User: The target is a cation transporter from a Chloroflexota bacterium, possibly just one domain.

Target sequence: MSSTKSNAVPITFKVMGMSCIDCTPLITDYLSAQPGVLEAAADYEGGKVKVTYQPERTSPEDLARAIIASGTSTDWKHEFNPILEPAS

Starting nanobody, numbered sequentially: QVQLQESGGGSVQPGGSLTLSCAASGYTDSIPFTGWFRQAPGKENEGVAAIQTKYGNPTYADSVKGRFTISRDNAKDTVYLRMNSLKPEDTAIYYCASLDLYRDTGDAESYWGQGTQVTVSS

This is the structural model for those sequences.
Amino acid sequence: MSSTKSNAVPITFKVMGMSCIDCTPLITDYLSAQPGVLEAAADYEGGKVKVTYQPERTSPEDLARAIIASGTSTDWKHEFNPILEPAS
Amino acid sequence: QVQLQESGGGSVQPGGSLTLSCAASGYTDSIPFTGWFRQAPGKENEGVAAIQTKYGNPTYADSVKGRFTISRDNAKDTVYLRMNSLKPEDTAIYYCASLDLYRDTGDAESYWGQGTQVTVSS
């Protein structure tokens, strides 16, 4: 009965700095390891990262910081700059 | 509270140059970067360039590397996009944008300017 507490919420970030296709697994692997992340997918050509998350366990602020942090998670430093598009 | 205003758009011939400005008010320490994005008719919004708020480290889309330069004047809270060697494919509405992160609430909010038109045609 507590479906709203376990709701999966999608969010999509436009991400600057995904300058190579290898950047996408770097971001999505990092996000998938974060608390409350159920699914993470990247669209290299659209420059987008879509995350499905549990709002009781994480937040848009945490997800944005995780995208940024993923760029420093390896020896190859990447400057990832996530942004939210306006609702169309 | 962050407000962004673009300026500097216009019409130029191929090979020409323009410099766009993004004047900001309400910049905070929680904003990690300012970026330029563009949208041509019938196309998706595309990231063009971004510059980090703290370190001034720029990033660029592959399509503009070597032709565009992003810079920041911290004293004026203004970010510039110098566009050289302009091509008809660069024709678009250009927007500046930033992300603000709210640790207390967990919210993330993006701020977008109204856009400035750049047209490259003979």

Every structure here is computed, and so is every verdict on binding; nothing is measured.

The first mutant changes the binder's F to H at position 33, L to I at 99, R to H at 103 and S to L at 110. F33, L99 and S110 line target residues 81 to 84, and R103 lies near target R65. Does this give the target a stronger partner?

Reply: No, a far weaker one is predicted. No reliable complex emerges, so the cause is uncertain, though leucine cannot replace S110's side-chain hydrogen bonding.

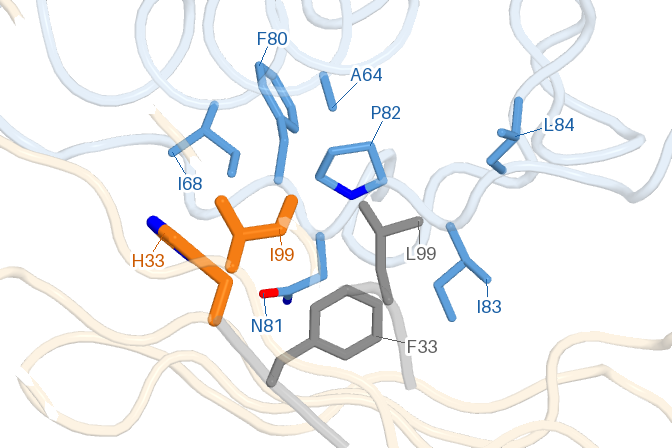
Substitutions at 33 and 99 beside target N81 to L84, with old side chains gray, new ones orange and target residues blue. Dashes in these pictures mark polar contacts in a single prediction; the discussion ignores those that don't recur across predictions.

User: What happens to binding with N to Q at position 57, L to T at 101, Y to F at 102 and D to Y at 107? N57 touches target E79, L101 rests on target E61, A64 and R65, and the other two graze E61.

Reply: Predicted binding gets much weaker, with no dependable pose. Threonine may cover the target's helix less well than leucine, but any of the four could be responsible.

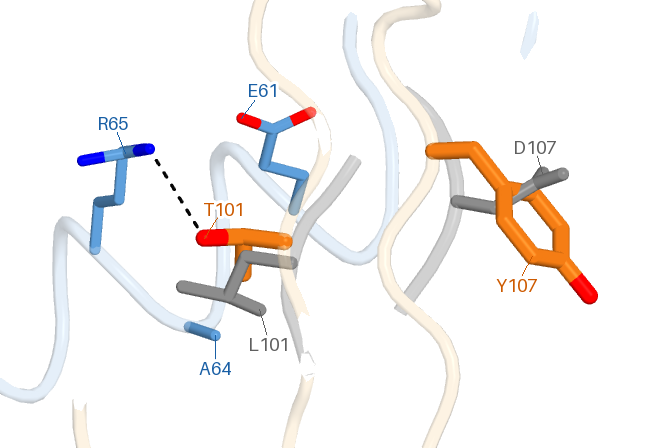
Substitutions at 101 and 107 near target E61, A64 and R65.

User: Take Q to R at position 52 and P to A at 58. Q52 skims target E79 and N81, while P58 has no lasting contact. True or false: this mutant would outperform the starting design.

Reply: True, it is predicted to, and becomes the best design so far. R52 forms a salt bridge with target E79 and hydrogen bonds to N81 and the F80 backbone. A58 still has no lasting contact, so arginine's reach and charge are the likelier explanation.

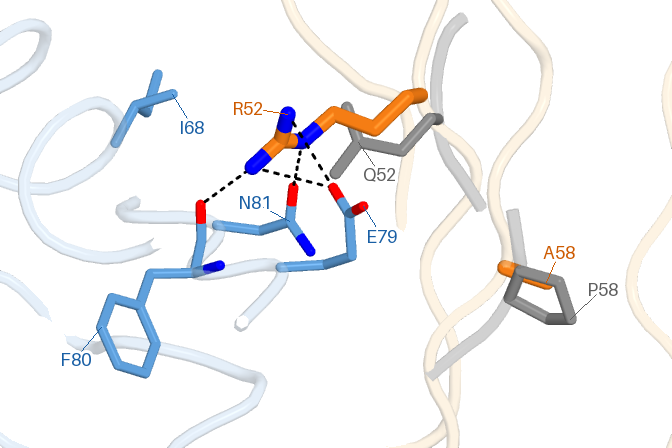
Substitutions at 52 and 58, with target E79, F80 and N81.

User: Next come P to E at position 32, K to R at 54, G to K at 106 and D to S at 107. P32 rests on target I68, K54 has no steady partner, G106's backbone bonds to target S59 and E61, and D107 grazes E61. Is binding tightened or loosened?

Reply: Tightened, by the look of the prediction, so all four carry forward. E32 pairs with target R65, and K106 keeps the backbone bonds while leaning on S59. R54 stays uninvolved and S107 peripheral. Binder N57 gains a hydrogen bond to target E79, and binder A97 and R103 settle against I83 and E61. Adding lysine and removing aspartate near target E61 and D62 may help, though no substitution is isolated.

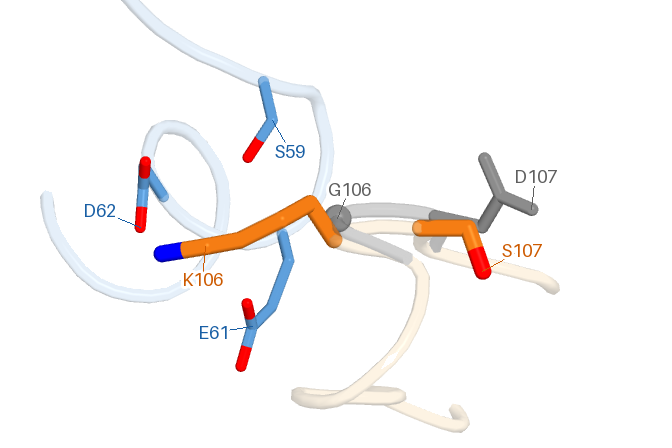
Substitutions at 106 and 107 beside target S59, E61 and D62.

User: Suppose we had R to I at position 52, Y to R at 102, K to N at 106 and S to F at 107. R52 bonds to target residues 79 to 81, K106 holds target S59 and E61, and the others brush E61. Would this be a poorer binder than the best design so far?

Reply: Yes, far poorer in the prediction, with no convincing pose. Isoleucine can make none of R52's polar bonds, which is one plausible cause.

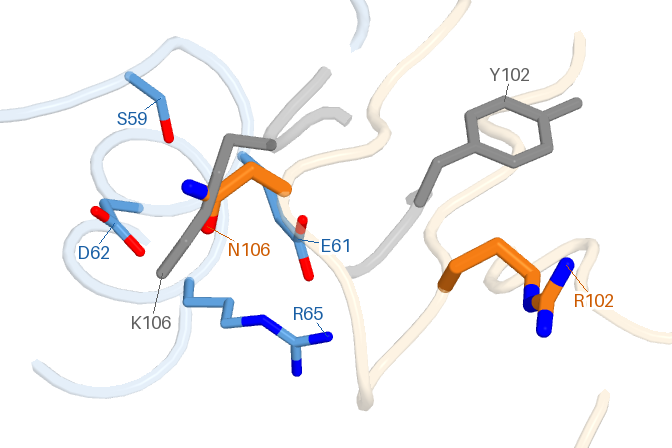
Substitutions at 102 and 106 near target S59, E61, D62 and R65.

User: Do Y to F at position 102 and S to D at 110 make a stronger partner? Y102 grazes target E61, while S110 touches target I83 and L84 and bonds to L84's backbone.

Reply: No, the predicted partner is far weaker. F102 still grazes E61, and D110 keeps the packing but loses the hydrogen bond. Binder W112 also loses its bond to L84, and binder A97 and R103 lose their packing. Aspartate probably suits this backbone poorly, since it cannot donate a hydrogen bond as serine does.

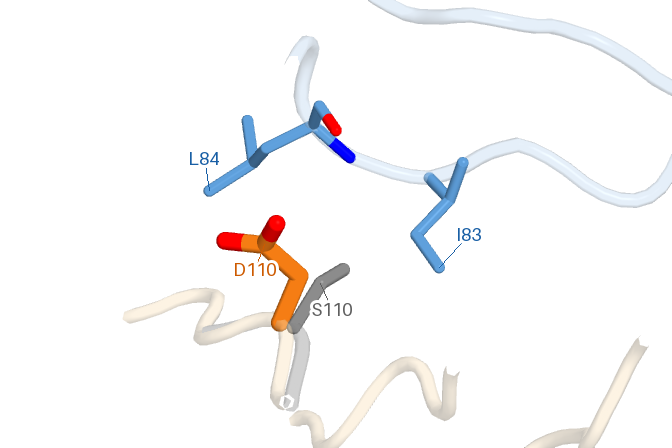
S to D at position 110 beside target I83 and L84.

User: What happens with R to K at position 52 and Y to N at 102? R52 touches target I68 and bonds to E79, F80 and N81; Y102 skims target E61.

Reply: Predicted binding is roughly unchanged, so neither is kept. K52 retains the E79 salt bridge and N81 bond but lets go of I68 and F80. N102 remains marginal, and binder R103 and K106 lose contacts with E61. Positive charge may be what counts most at 52.

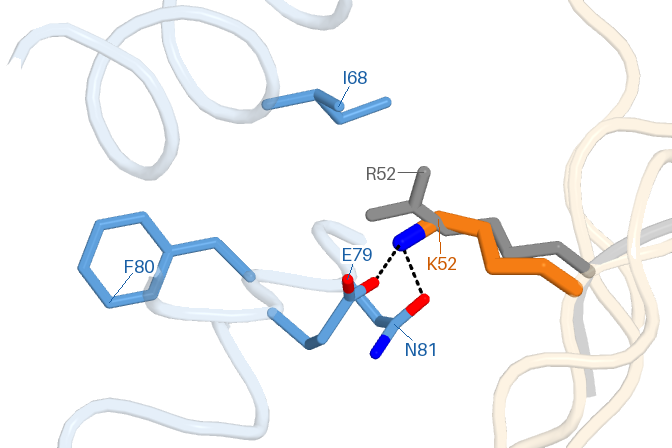
R to K at position 52, with target I68, E79, F80 and N81.

User: Consider E to N at position 32, which pairs with target R65, and L to A at 99, which rests on target P82. True or false: this would outperform the best design so far.

Reply: False, it is expected to underperform badly. N32 only brushes target I68, and A99 touches I83 instead of P82. The backbones of binder T105 and K106 gain bonds to E61, but binder L101 slips off E61 and R65, and R103 off E61. Shrinking L99 may unsettle the CDR3 loop, although position 32 could contribute too.

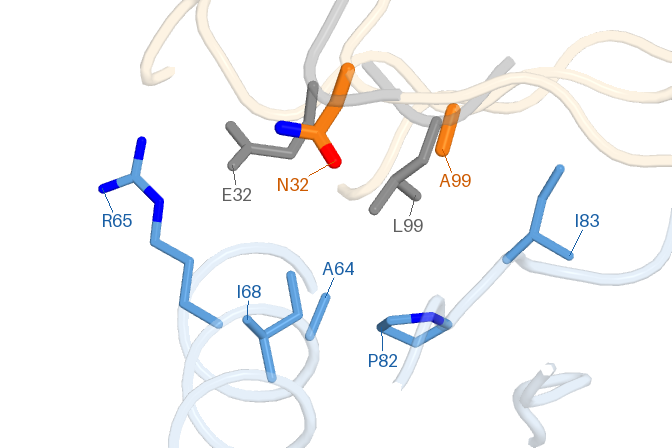
Substitutions at 32 and 99, with target R65, I68, P82 and I83.

User: With A to I at position 50 and R to K at 52, is binding tightened or loosened? A50 touches target M16 and N81, and R52 bonds to target residues 79 to 81.

Reply: Seemingly neither in the prediction, so the best design so far stays. I50 touches only N81, and K52 keeps only the E79 salt bridge. Binder F37, N57 and T59 lose contacts with M16, E79 and N81, respectively. The contacts don't explain the tie, though the charge at 52 again survives.

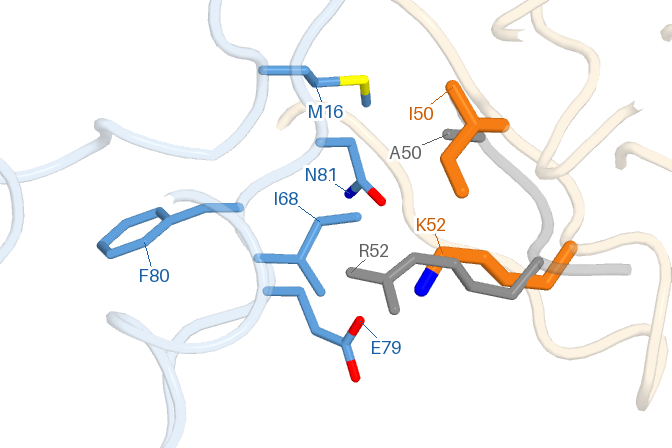
Substitutions at 50 and 52 near target M16, E79 and N81.

User: Suppose S to L at position 98 and R to F at 103 were present. S98 grazes target I83, and R103 lies against target E61, close to R65. Would the binder be poorer?

Reply: Yes, it is modelled as much poorer, without a trustworthy pose. Phenylalanine removes a repulsion from R65 but also any attraction to E61, and leucine might crowd the loop's base.

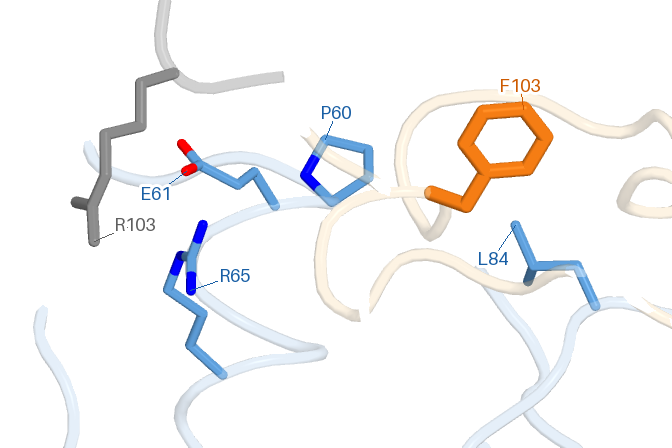
R to F at position 103, overlaid on the earlier pose near target E61 and R65.

User: Do R to M at position 103 and S to R at 110 give a stronger partner? R103 sits by target E61 and R65, and S110 bonds to target L84's backbone.

Reply: No, a far weaker one is predicted, and its placement is unresolved. Arginine may be too bulky for serine's spot, though losing R103 could also matter.

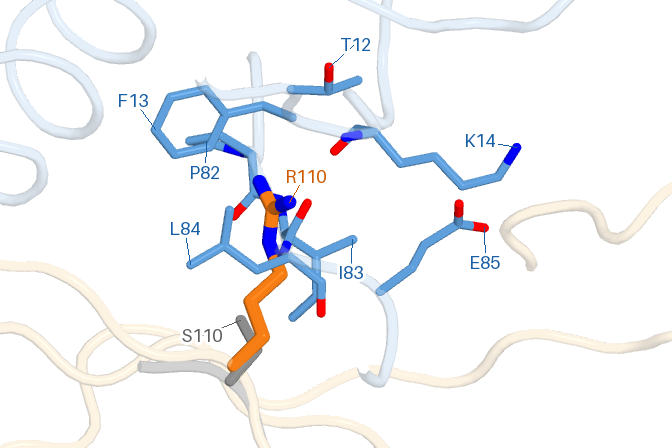
S to R at position 110, overlaid on the earlier pose near target K14, I83 and L84.

User: What happens with L to R at position 101, K to W at 106, S to F at 107 and S to M at 110? The first three meet the target between S59 and R65, and S110 meets target I83 and L84.

Reply: Computed binding weakens sharply, with no reliable pose. R101 would bring positive charge beside target R65 and M110 lacks a hydroxyl, but the effects cannot be separated.

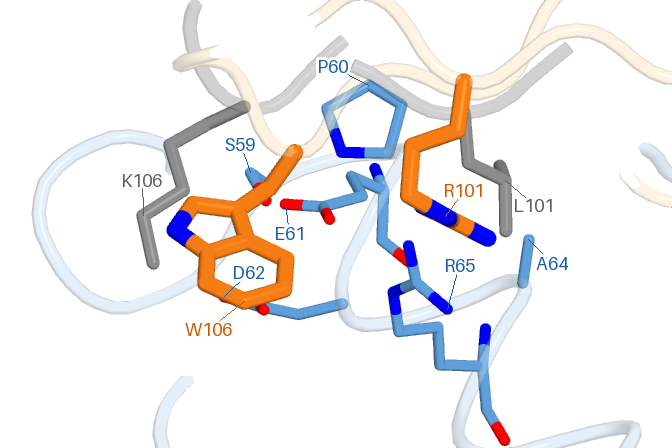
Substitutions at 101 and 106, overlaid on the earlier pose near target S59, E61 and R65.

User: Take F to L at position 33, which covers target N81, P82 and I83, and E to F at 109, which brushes target L84. True or false: this would outperform the best design so far.

Reply: False, it is predicted to fall far short and finds no settled pose. Leucine may not replace the broad phenyl ring, and F109 could add trouble of its own.

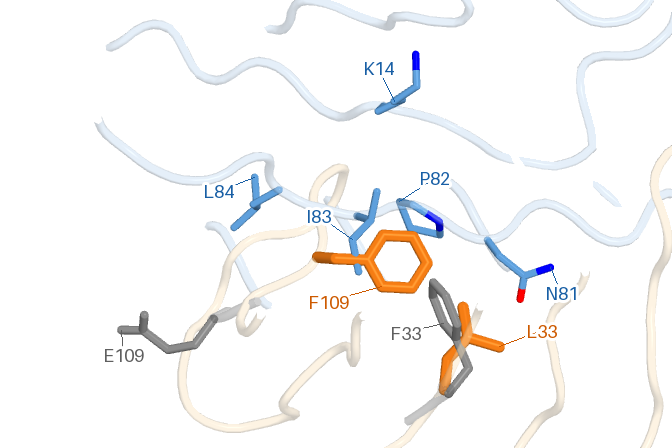
Substitutions at 33 and 109, overlaid on the earlier pose beside target N81 to L84.

User: With E to Y at position 32 and S to K at 107, is binding tightened or loosened? E32 pairs with target R65, and S107 grazes target E61.

Reply: Tightened, according to the prediction, making this the best design so far. Y32 trades the salt bridge for packing on target I68, K107 still only grazes E61, and binder R52 adds packing on E79. The ring's nonpolar contact may help, as may positive charge near E61.

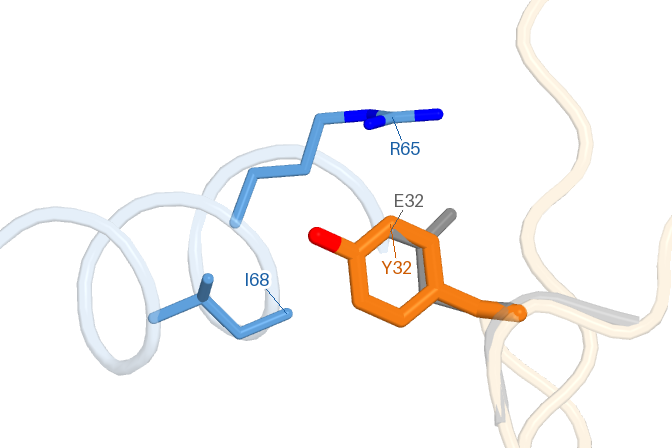
E to Y at position 32 beside target R65 and I68.

User: Suppose we had N to D at position 57, S to Y at 98, R to K at 103 and S to K at 110. N57 bonds to target E79, S98 skims I83, R103 neighbors R65, and S110 bonds to L84. Would the binder be poorer?

Reply: Yes, far poorer by prediction, with no credible pose. D57 could repel target E79, and S110's hydroxyl is lost again.

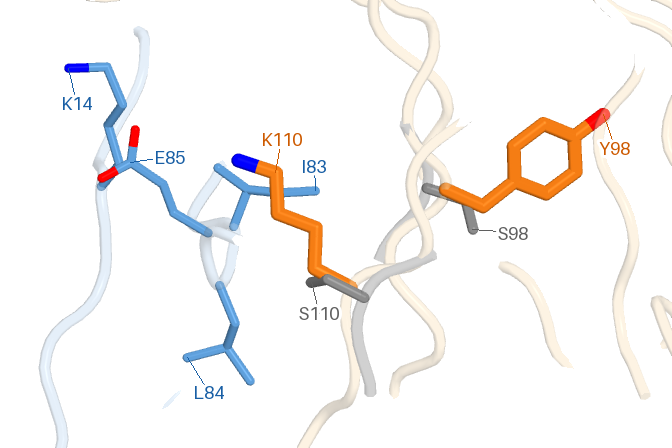
Substitutions at 98 and 110, overlaid on the earlier pose near target I83 and L84.

User: Do Y to R at position 32, A to P at 50, S to G at 98 and L to F at 101 make a stronger partner? Y32 touches target I68, A50 touches M16, S98 grazes I83, and L101 rests on E61 and R65.

Reply: No, a much weaker one is expected, with no dependable pose. R32 might repel target R65, and proline could distort the binder's strand, but neither is tested alone.

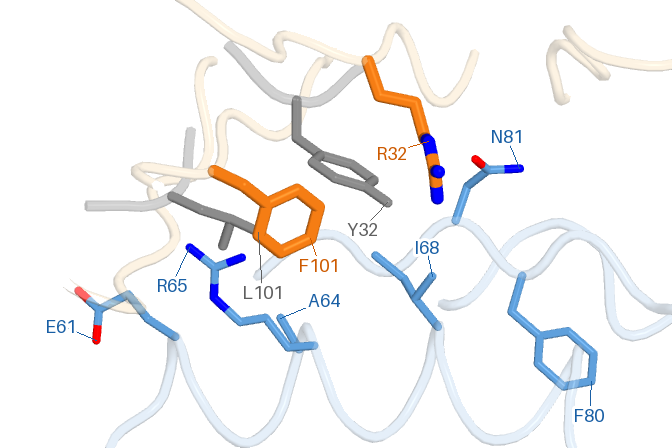
Substitutions at 32 and 101 near target E61, R65 and I68.

User: Which design is best overall, and what does this target want?

Reply: The best carries Y32, R52, R54, A58, K106 and K107, and is predicted to bind far better than the start.

Final sequence: QVQLQESGGGSVQPGGSLTLSCAASGYTDSIYFTGWFRQAPGKENEGVAAIRTRYGNATYADSVKGRFTISRDNAKDTVYLRMNSLKPEDTAIYYCASLDLYRDTKKAESYWGQGTQVTVSS

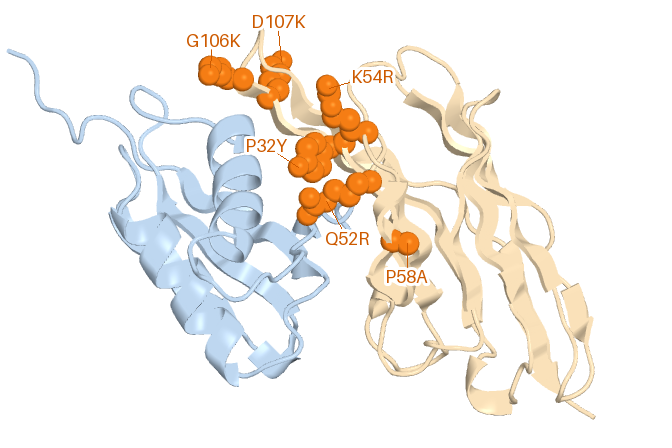
The final complex, with the target pale blue, the binder pale orange and changed side chains as orange spheres.

The predictions favor nonpolar cover for target M16 and P82 to P86, supplied by binder F33, F37, L99 and W112, with small S110 donating a hydrogen bond to L84's backbone. Along the target's helix, they favor Y32 on I68 and L101 against E61 and R65. They also favor positive side chains facing the target's acids: arginine or lysine at 52 for E79, and K106, which in the final model pairs with D62.

They disfavor bulk or charge at 110, and every mutant replacing F33, L99, L101 or R103 is predicted to bind far worse. Those substitutions always come with others, so treat these positions with caution without assuming that each is essential.